# Editing an antibody Fv against a DUF4440 protein

Our target is a DUF4440 domain-containing protein from Micrococcales.

Target sequence: MTDATAAAIAGELALLDPALRADRDTASRLIDPEFVEVGQGGRLWDHAAILHEFGSASSMPHVMVSEMDARRLADHLVLVTYVSTIENRSVRRSSIWRDSDVGWRVMFHQGTRID

Starting Fv, with heavy chain (HC) and light chain (LC) each numbered sequentially: VH: QVQLPESGPRLVKPSETLSLTCSVSGESIDSFAYYWTWIRQHPGKGLEWIGNIYFYGRKYYSPSLKTRLTISIDTSKNQFYLRLNSATAADTAVYYCARAILAVRTDGKFGLTMDVWGQGTTVTVSS VL: DIVMTQSPLSLPVTPGEPASISCRSSQSLLNSNFYSSRDWYLQKPGQSPQLLIYLISERFSGVPDRFSGSGSGTYFTLKISRVEAEDVGVYYCMQSLQYYFTFGQGTKVEIK

The predicted pose of the binder on its target:
């Protein structure tokens, strides 16, 4: 059992919860100030844009997660990869989590549609 | 060292609400890695899971109890709570709180497991 | 609804001998299922339950290596290679599936 990979997986799973996403103060505890996302359609998102999008979204979708894996790239870096499925649409996802003086936070996320 | 003492009235009258507090010491309750859990054990019987709560308030309840059950959390007091409405003699049990952690194996398997348990408190529901 | 069935429910043992407890889940876990664990807990007389084995086969910190877990599909097993007097108590299997937990009925282990 490793604290780093468990922290990254727990954070990733927490951010998949719409109720947590809508709570800006809580969500921002998990998102690195240097955060960048490449969306599944190719759009770039930064820290401010993703928090704004989380706060404006109203959602009921159940997200299924499969094939989740986490591995330590360095003492302060964890790579998380998984597949998310909403209804019948799947996306392969990768995230890089970085440890900081305030805890583990996601600094990079990318989704790729599975056609 | 993390400790999870349970507290509350030890005698509850039928039809009243059973209310318990778990006080978490040795760490902060507002961790993304932890779920806070209630379990009970009827006299001479096995363990029964009651429910979980995550620190921002998301809850998961045993289907058999969910219509009477409320679990809540107060991060400023580092406590979480159990309320079971309309108590009957069948609710007489030892009640435990526990910490559930996300455990991860080196081959990538992961799941929730209860690594720290309280000492338990006996609640009797009787006239 | 998940049901966890333990066998045996009562296990008298002689110190120094091996012991084995099995547990069957009414629902198989998927190989890529996350939020799932299959655990073993021991409740010694007069004590709270304590974690022994998690994620099928991982020994919790401080648990002696005479305890081991294994399993696949709907079955998983706790083995004690050489029972000691301090191992008496009630053993519970548990399955966590996502955020929902289900315990087995318990197996009472006692010295015969």
């Amino acid at each position: 059992m490793t604290d780093a990979t468990a922290a990254a997986i727990a954070g990733e799973l927490a951010l998949l919860d719409p109720a947590l996403r809508a709570d800006r103060d809580t969500a921002s505890r998990l998102i690195d100030p240097e955060f960048v996302e490449v969306g599944q359609g190719g759009r770039l998102w930064d820290h401010a844009a993703i928090l704004h999008e989380f706060g404006s979204a109203s959602s009921m979708p159940h997200v299924m997660v499969s094939e989740m894996d986490a591995r330590r790239l360095a003492d302060h870096l964890v790579l998380v990869t998984y597949v998310s499925t909403i209804e019948n649409r799947s996306v392969r996802r990768s995230s890089i989590w970085r440890d900081s003086d305030v805890g583990w936070r996601v600094m990079f996320h990318q989704g790729t549609r599975i056609d | 060292q993390v400790q999870l003492p349970e507290s509350g009235p030890r005698l509850v009258k039928p039809s009243e609400t059973l209310s318990l507090t778990c006080s978490v010491s040795g760490e902060s309750i507002d961790s993304f890695a932890y779920y806070w859990t209630w379990i009970r054990q009827h006299p001479g019987k096995g363990l029964e899971w009651i429910g979980n709560i995550y620190f921002y308030g998301r809850k998961y309840y045993s289907p058999s109890l969910k219509t009477r059950l409320t679990i809540s959390i107060d991060t400023s007091k580092n406590q979480f709570y159990l309320r079971l409405n309309s108590a009957t003699a069948a609710d007489t049990a030892v009640y435990y709180c526990a910490r559930a952690i996300l455990a991860v194996r080196t081959d990538g398997k992961f799941g929730l497991t209860m690594d720290v348990w309280g000492q338990g408190t006996t609640v009797t529901v009787s006239s | 609804d998940i049901v966890m069935t333990q066998s045996p429910l009562s296990l008298p043992v002689t110190p120094g001998e091996p012991a084995s407890i099995s547990c069957r889940s009414s629902q198989s876990l998927l190989n890529s299922n996350f939020y799932s664990s299959r655990d073993w807990y021991l409740q010694k007389p007069g004590q709270s339950p304590q974690l022994l084995i998690y994620l099928i086969s991982e020994r919790f910190s401080g648990v002696p290596d005479r305890f081991s877990g294994s399993g696949s599909g709907t079955y998983f097993t706790l083995k004690i290679s050489r029972v000691e007097a301090e191992d008496v108590g009630v053993y519970y299997c548990m399955q966590s599936l996502q955020y929902y937990f289900t315990f087995g009925q318990g197996t009472k282990v006692e010295i015969k």

Every verdict on binding here comes from assessing the interface of a predicted structure, so structures and outcomes alike are computed rather than measured.

## Step 1: HC V104T

We begin in CDR-H3 with HC V104T, and the result is a better predicted binder than the starting design. The valine rests against target A6 and I9, both in a helix. Threonine keeps A6, gives up I9 and makes a hydrogen bond to target D3. Elsewhere, HC F32 picks up target L20.

Threonine is nearly the same shape as valine, with a hydroxyl in place of one methyl, which plausibly suits a spot between an alanine and an aspartate. We carry the edit forward, and this design becomes the reference, our running best.

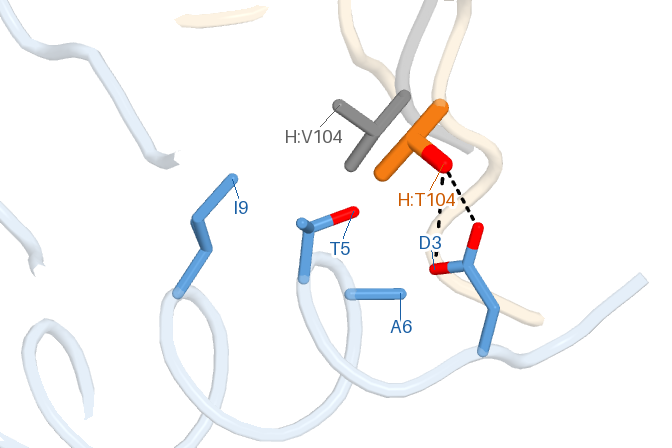
HC V104T beside target D3, A6 and I9, with the old side chain in gray, the new one in orange and target residues in blue. Dashes in these pictures mark polar contacts in a single prediction; the text follows the consensus of the predictions, so the two can differ.

## Step 2: HC Y56R + LC F60H

Next comes HC Y56R + LC F60H, in CDR-H2 and CDR-L2, and by the model this variant is far less likely to bind. In the reference, HC Y56 hydrogen-bonds to target D17 and lies against D17, L20 and T26, while LC F60 covers target M1.

The variant cannot be placed reliably on the target, so we have no new contacts to read. Both edits put a more polar group against a greasy neighbour, which may be the trouble, but we cannot divide the blame. Neither is kept.

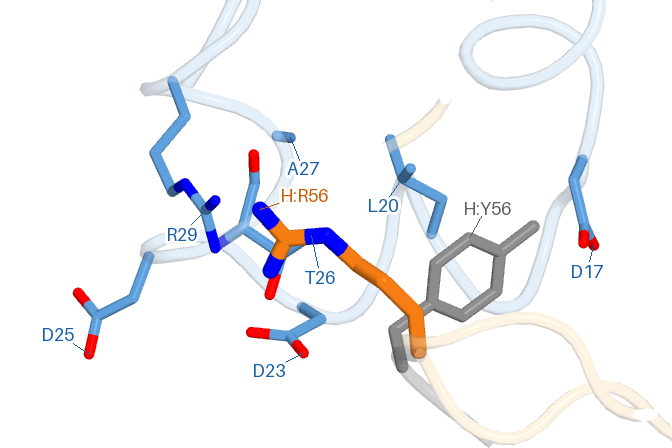
HC Y56R, with the variant laid onto the earlier design's pose, near target D17, L20 and T26.

## Step 3: HC T113G

HC T113G, back in CDR-H3, gives a poorer predicted binder. The threonine only grazes target M1, and glycine has no lasting contact at all. HC F110 even gains target L13, so the contacts hardly explain the loss. Glycine may loosen the loop, though that is a guess. The threonine stays.

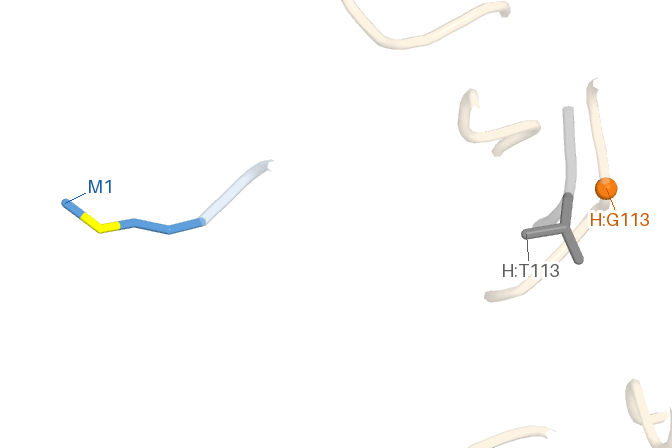
HC T113G, shown with target M1.

## Step 4: HC F55L + LC N31T

With HC F55L + LC N31T, we get a far poorer predicted binder. In the reference, HC F55 in CDR-H2 leans on target T26 and R29, whereas LC N31 in CDR-L1 just brushes target M64. After the edits there is no trustworthy pose.

You might suspect the lost ring, since a flat aromatic face can lie well along an arginine. But neither edit appears alone, so that remains a suspicion, and we drop both.

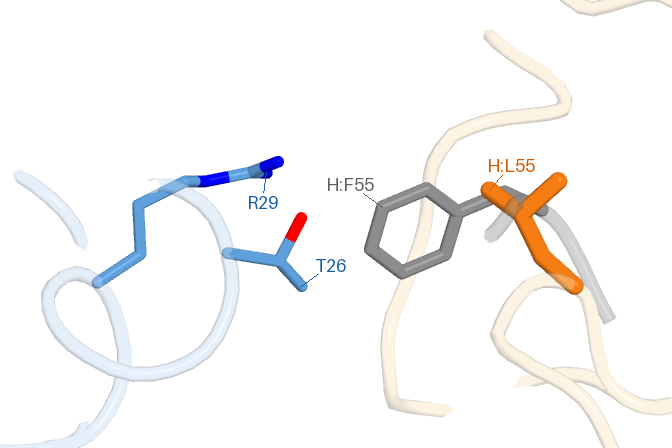
HC F55L next to target T26 and R29.

## Step 5: HC Y56V

Now take HC Y56V, which the model finds about as likely to bind as the reference. Valine holds on to target L20 but loses the tyrosine's contacts with target D17 and T26, including the hydrogen bond. Nearby, HC D30 gains a backbone hydrogen bond to target R29, as HC F55 lets go of that residue.

This suggests that the hydrogen bond from HC position 56 is dispensable, provided something nonpolar still meets target L20. With no gain, the reference is unchanged.

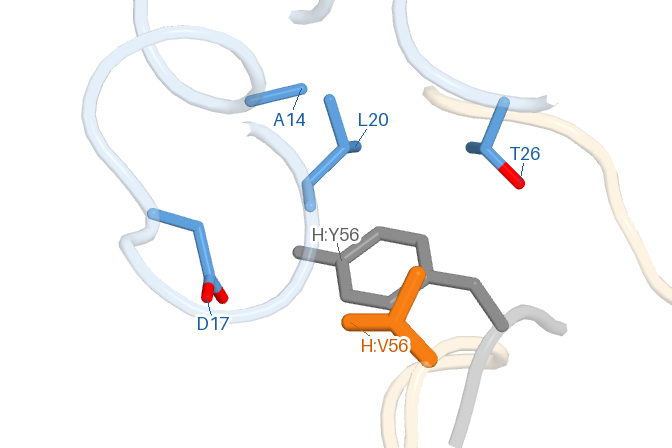
HC Y56V among target A14, D17, L20 and T26.

## Step 6: LC F60Y

LC F60Y adds a single hydroxyl in CDR-L2, and the design is less likely to bind, by the model. Phenylalanine sits against target M1, while tyrosine finds no stable partner on the target. A reasonable reading is that the methionine favors a plain hydrophobic ring, since a hydroxyl is costly to bury without a hydrogen bond. We keep phenylalanine.

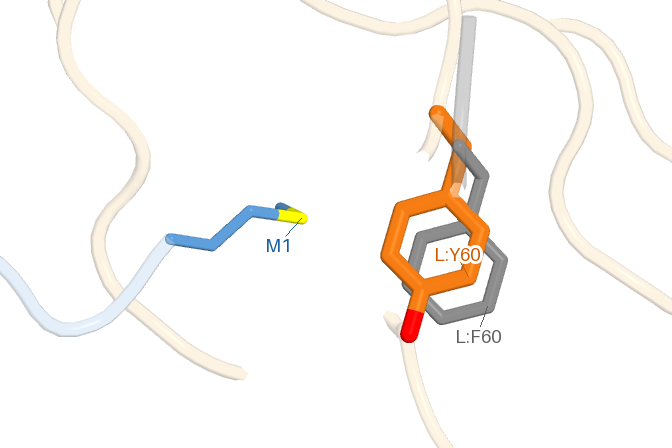
LC F60Y, shown with target M1.

## Step 7: HC Y54L + LC S32P

The pair HC Y54L + LC S32P yields a better predicted binder. In CDR-H2, the tyrosine skims target A10 and A14, and the leucine makes no consistent contact. In CDR-L1, the serine has no regular partner, and the proline only just reaches target E67.

Other contacts move too. HC D30 gains a backbone hydrogen bond to target R29, HC Y56 trades target T26 for A14, and HC L102 loses target A10. The benefit may therefore be indirect, with leucine making room or proline stiffening its loop, and we cannot credit either separately. Both edits join HC V104T in the new reference.

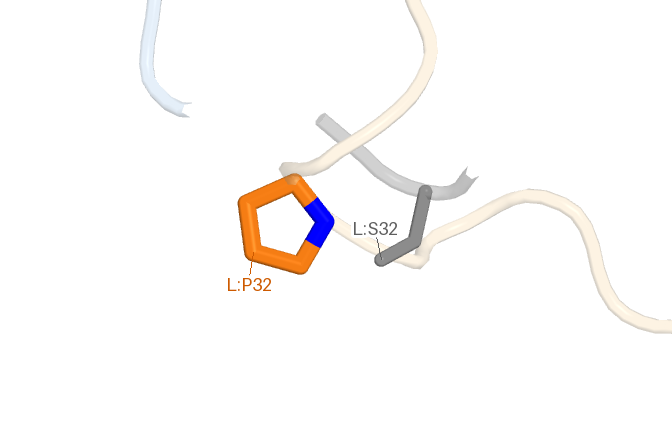
LC S32P, with the old binder laid onto the new pose and no target residue near enough to draw.

## Step 8: HC Y56N

HC Y56N makes the design far less likely to bind, according to the model. The tyrosine now contacts target A14, D17 and L20 and still hydrogen-bonds to D17. With asparagine, the prediction settles on no dependable arrangement.

Compare valine, which the earlier reference tolerates. Both replacements are small, but asparagine is polar, so the likely requirement here is hydrophobic surface against target L20. We set this edit aside.

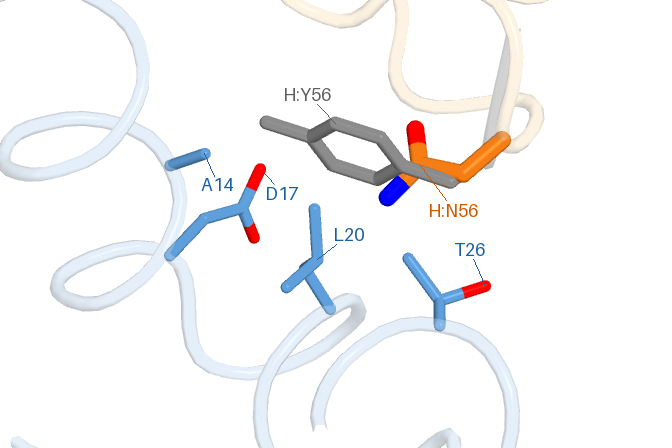
HC Y56N with target A14, D17, L20 and T26.

## Step 9: LC N33S

Over in CDR-L1, LC N33S leaves us with an essentially equal predicted binder. Asparagine touches target S66, on a strand, and serine does the same. One small polar residue apparently stands in for another, and the reference keeps its asparagine.

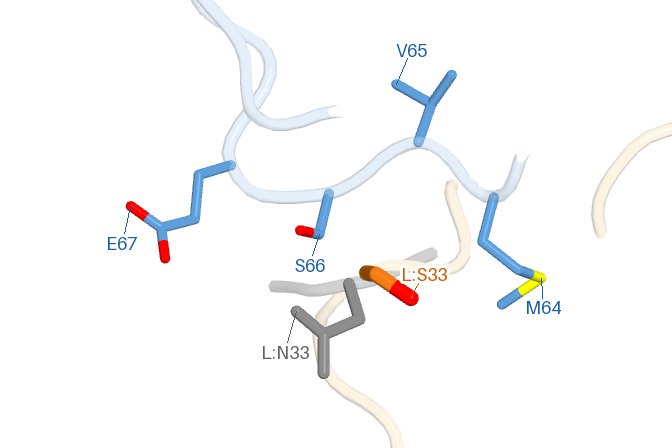
LC N33S alongside target M64, V65, S66 and E67.

## Step 10: LC N33H

At the same position, LC N33H is about as likely to bind as the reference, by the model. Histidine retains target S66 and extends to target E67, yet the added contact brings no clear benefit. The position seems tolerant, at least among these polar side chains. The edit is not carried forward.

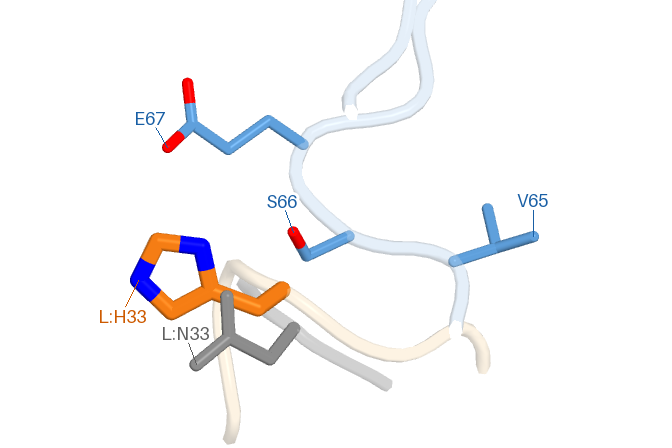
LC N33H alongside target V65, S66 and E67.

## Step 11: HC F32I

Moving to CDR-H1, HC F32I produces a poorer predicted binder. Phenylalanine spans target L20, T26, R29 and L30. Isoleucine keeps only L30 of these and meets target A7 and G11 instead. Target R29 also loses its backbone hydrogen bond with HC D30 and its contact with HC F55, although HC L102 regains target A10.

Both side chains are hydrophobic, so the ring's reach and flat shape probably matter here. The reference stands.

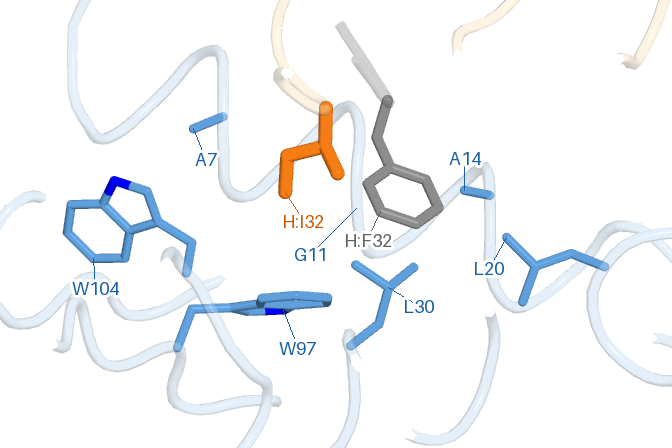
HC F32I amid target A7, G11, L20 and L30.

## Step 12: HC F32I + HC R58Y

HC F32I + HC R58Y combines that edit with one in CDR-H2, and it is a far poorer predicted binder than the reference. Isoleucine again gives up target L20, T26 and R29, touching only A7 and L30. HC R58 loses its salt bridge to target D17, and the tyrosine instead meets target A19 and hydrogen-bonds to target D23.

The whole pose shifts. HC A33 arrives at target A6 and A7, and HC Y34 hydrogen-bonds to target D3, while HC D30, F55 and L102 each lose a contact. Because the drop exceeds that of HC F32I alone, the salt bridge likely helps hold the Fv in place, though we never see HC R58Y by itself. We keep neither edit.

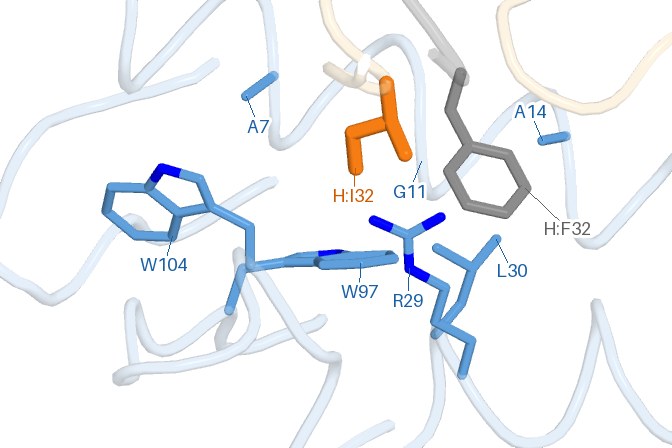
HC F32I in the paired variant, with target A7, G11, R29 and L30.

## Step 13: HC Y60W

With HC Y60W, in CDR-H2, the modelled likelihood of binding stays about level. Tyrosine makes glancing contact with target D17, and tryptophan makes none that persists. The backbone hydrogen bond from HC D30 to target R29 disappears, as does the contact of HC Y56 with target A14, so neither looks essential. We stay with the reference.

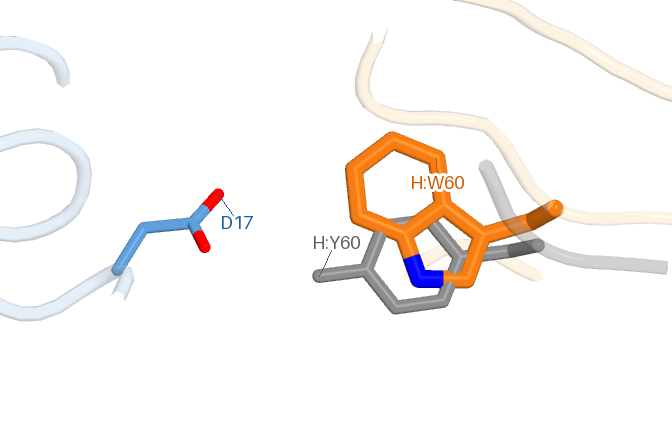
HC Y60W, shown with target D17.

## Step 14: HC Y56W

HC Y56W gives a design that is more likely to bind, by the model. Like tyrosine, tryptophan lies against target A14 and L20 and hydrogen-bonds to target D17. Its packing now takes in target A19 in place of D17, and HC L102 recovers target A10.

The indole offers a broader nonpolar face while still supplying a hydrogen-bond donor. That fits our inference about this position: valine is tolerated, asparagine is not, and arginine fares badly as part of a pair. This edit is carried forward.

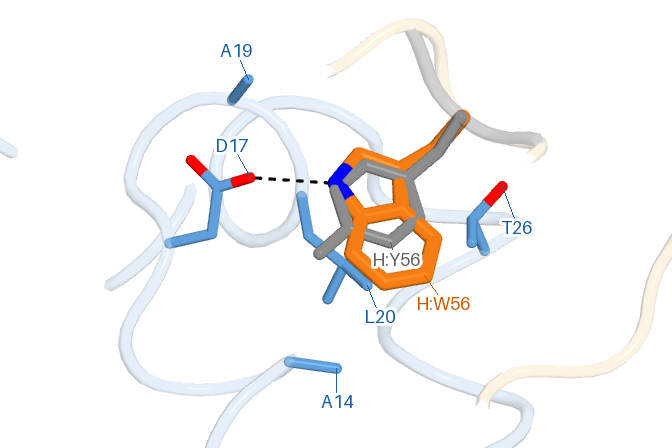
HC Y56W with target A14, D17, A19, L20 and T26.

## HC Y54L + HC Y56W + HC V104T + LC S32P

Together these edits give the best design overall. It is a far better predicted binder than the start, and its interface is modelled with confidence.

Final sequence: VH: QVQLPESGPRLVKPSETLSLTCSVSGESIDSFAYYWTWIRQHPGKGLEWIGNILFWGRKYYSPSLKTRLTISIDTSKNQFYLRLNSATAADTAVYYCARAILATRTDGKFGLTMDVWGQGTTVTVSS VL: DIVMTQSPLSLPVTPGEPASISCRSSQSLLNPNFYSSRDWYLQKPGQSPQLLIYLISERFSGVPDRFSGSGSGTYFTLKISRVEAEDVGVYYCMQSLQYYFTFGQGTKVEIK

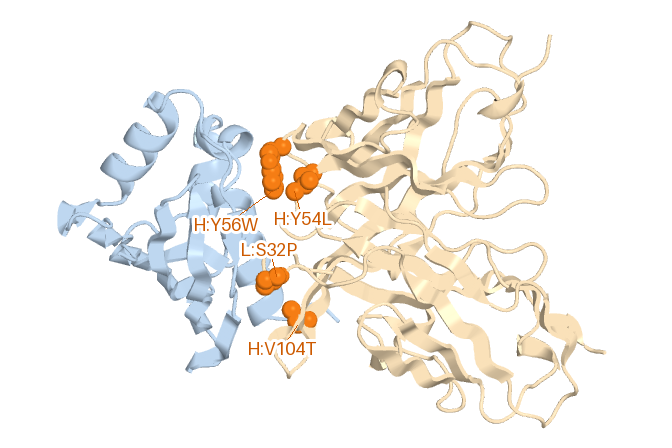
The whole final complex, with the target in pale blue, the binder in pale orange and the side chains that differ from the start as orange spheres.

## What this target wants from a binder

The predictions favor aromatic side chains on the target's helical surface: HC F32 against target L20, T26, R29 and L30, HC F55 against target T26 and R29, and HC W56 against target A14, A19 and L20. Salt bridges flank them, joining HC D30 to target R29 and HC R58 to target D17.

In CDR-H3, they favor hydrophobic residues, with HC L102 on target A6, I9 and A10 and HC F110 on target I9 and M68, plus a small hydroxyl-bearing side chain at HC 104 for target D3. Target M1 is met by HC I101, LC Y54 and LC F60, and target L13 by LC Y35. HC L54 and LC P32 are supported only as a pair, while LC 33 and HC 60 accept the replacements tried.

What the predictions argue against is a small polar residue at HC 56, isoleucine for the ring at HC 32, a hydroxyl on LC F60 and glycine at HC 113. Less certainly, since the evidence comes from paired edits, they also favor keeping the ring at HC 55 and the positive charge at HC 58.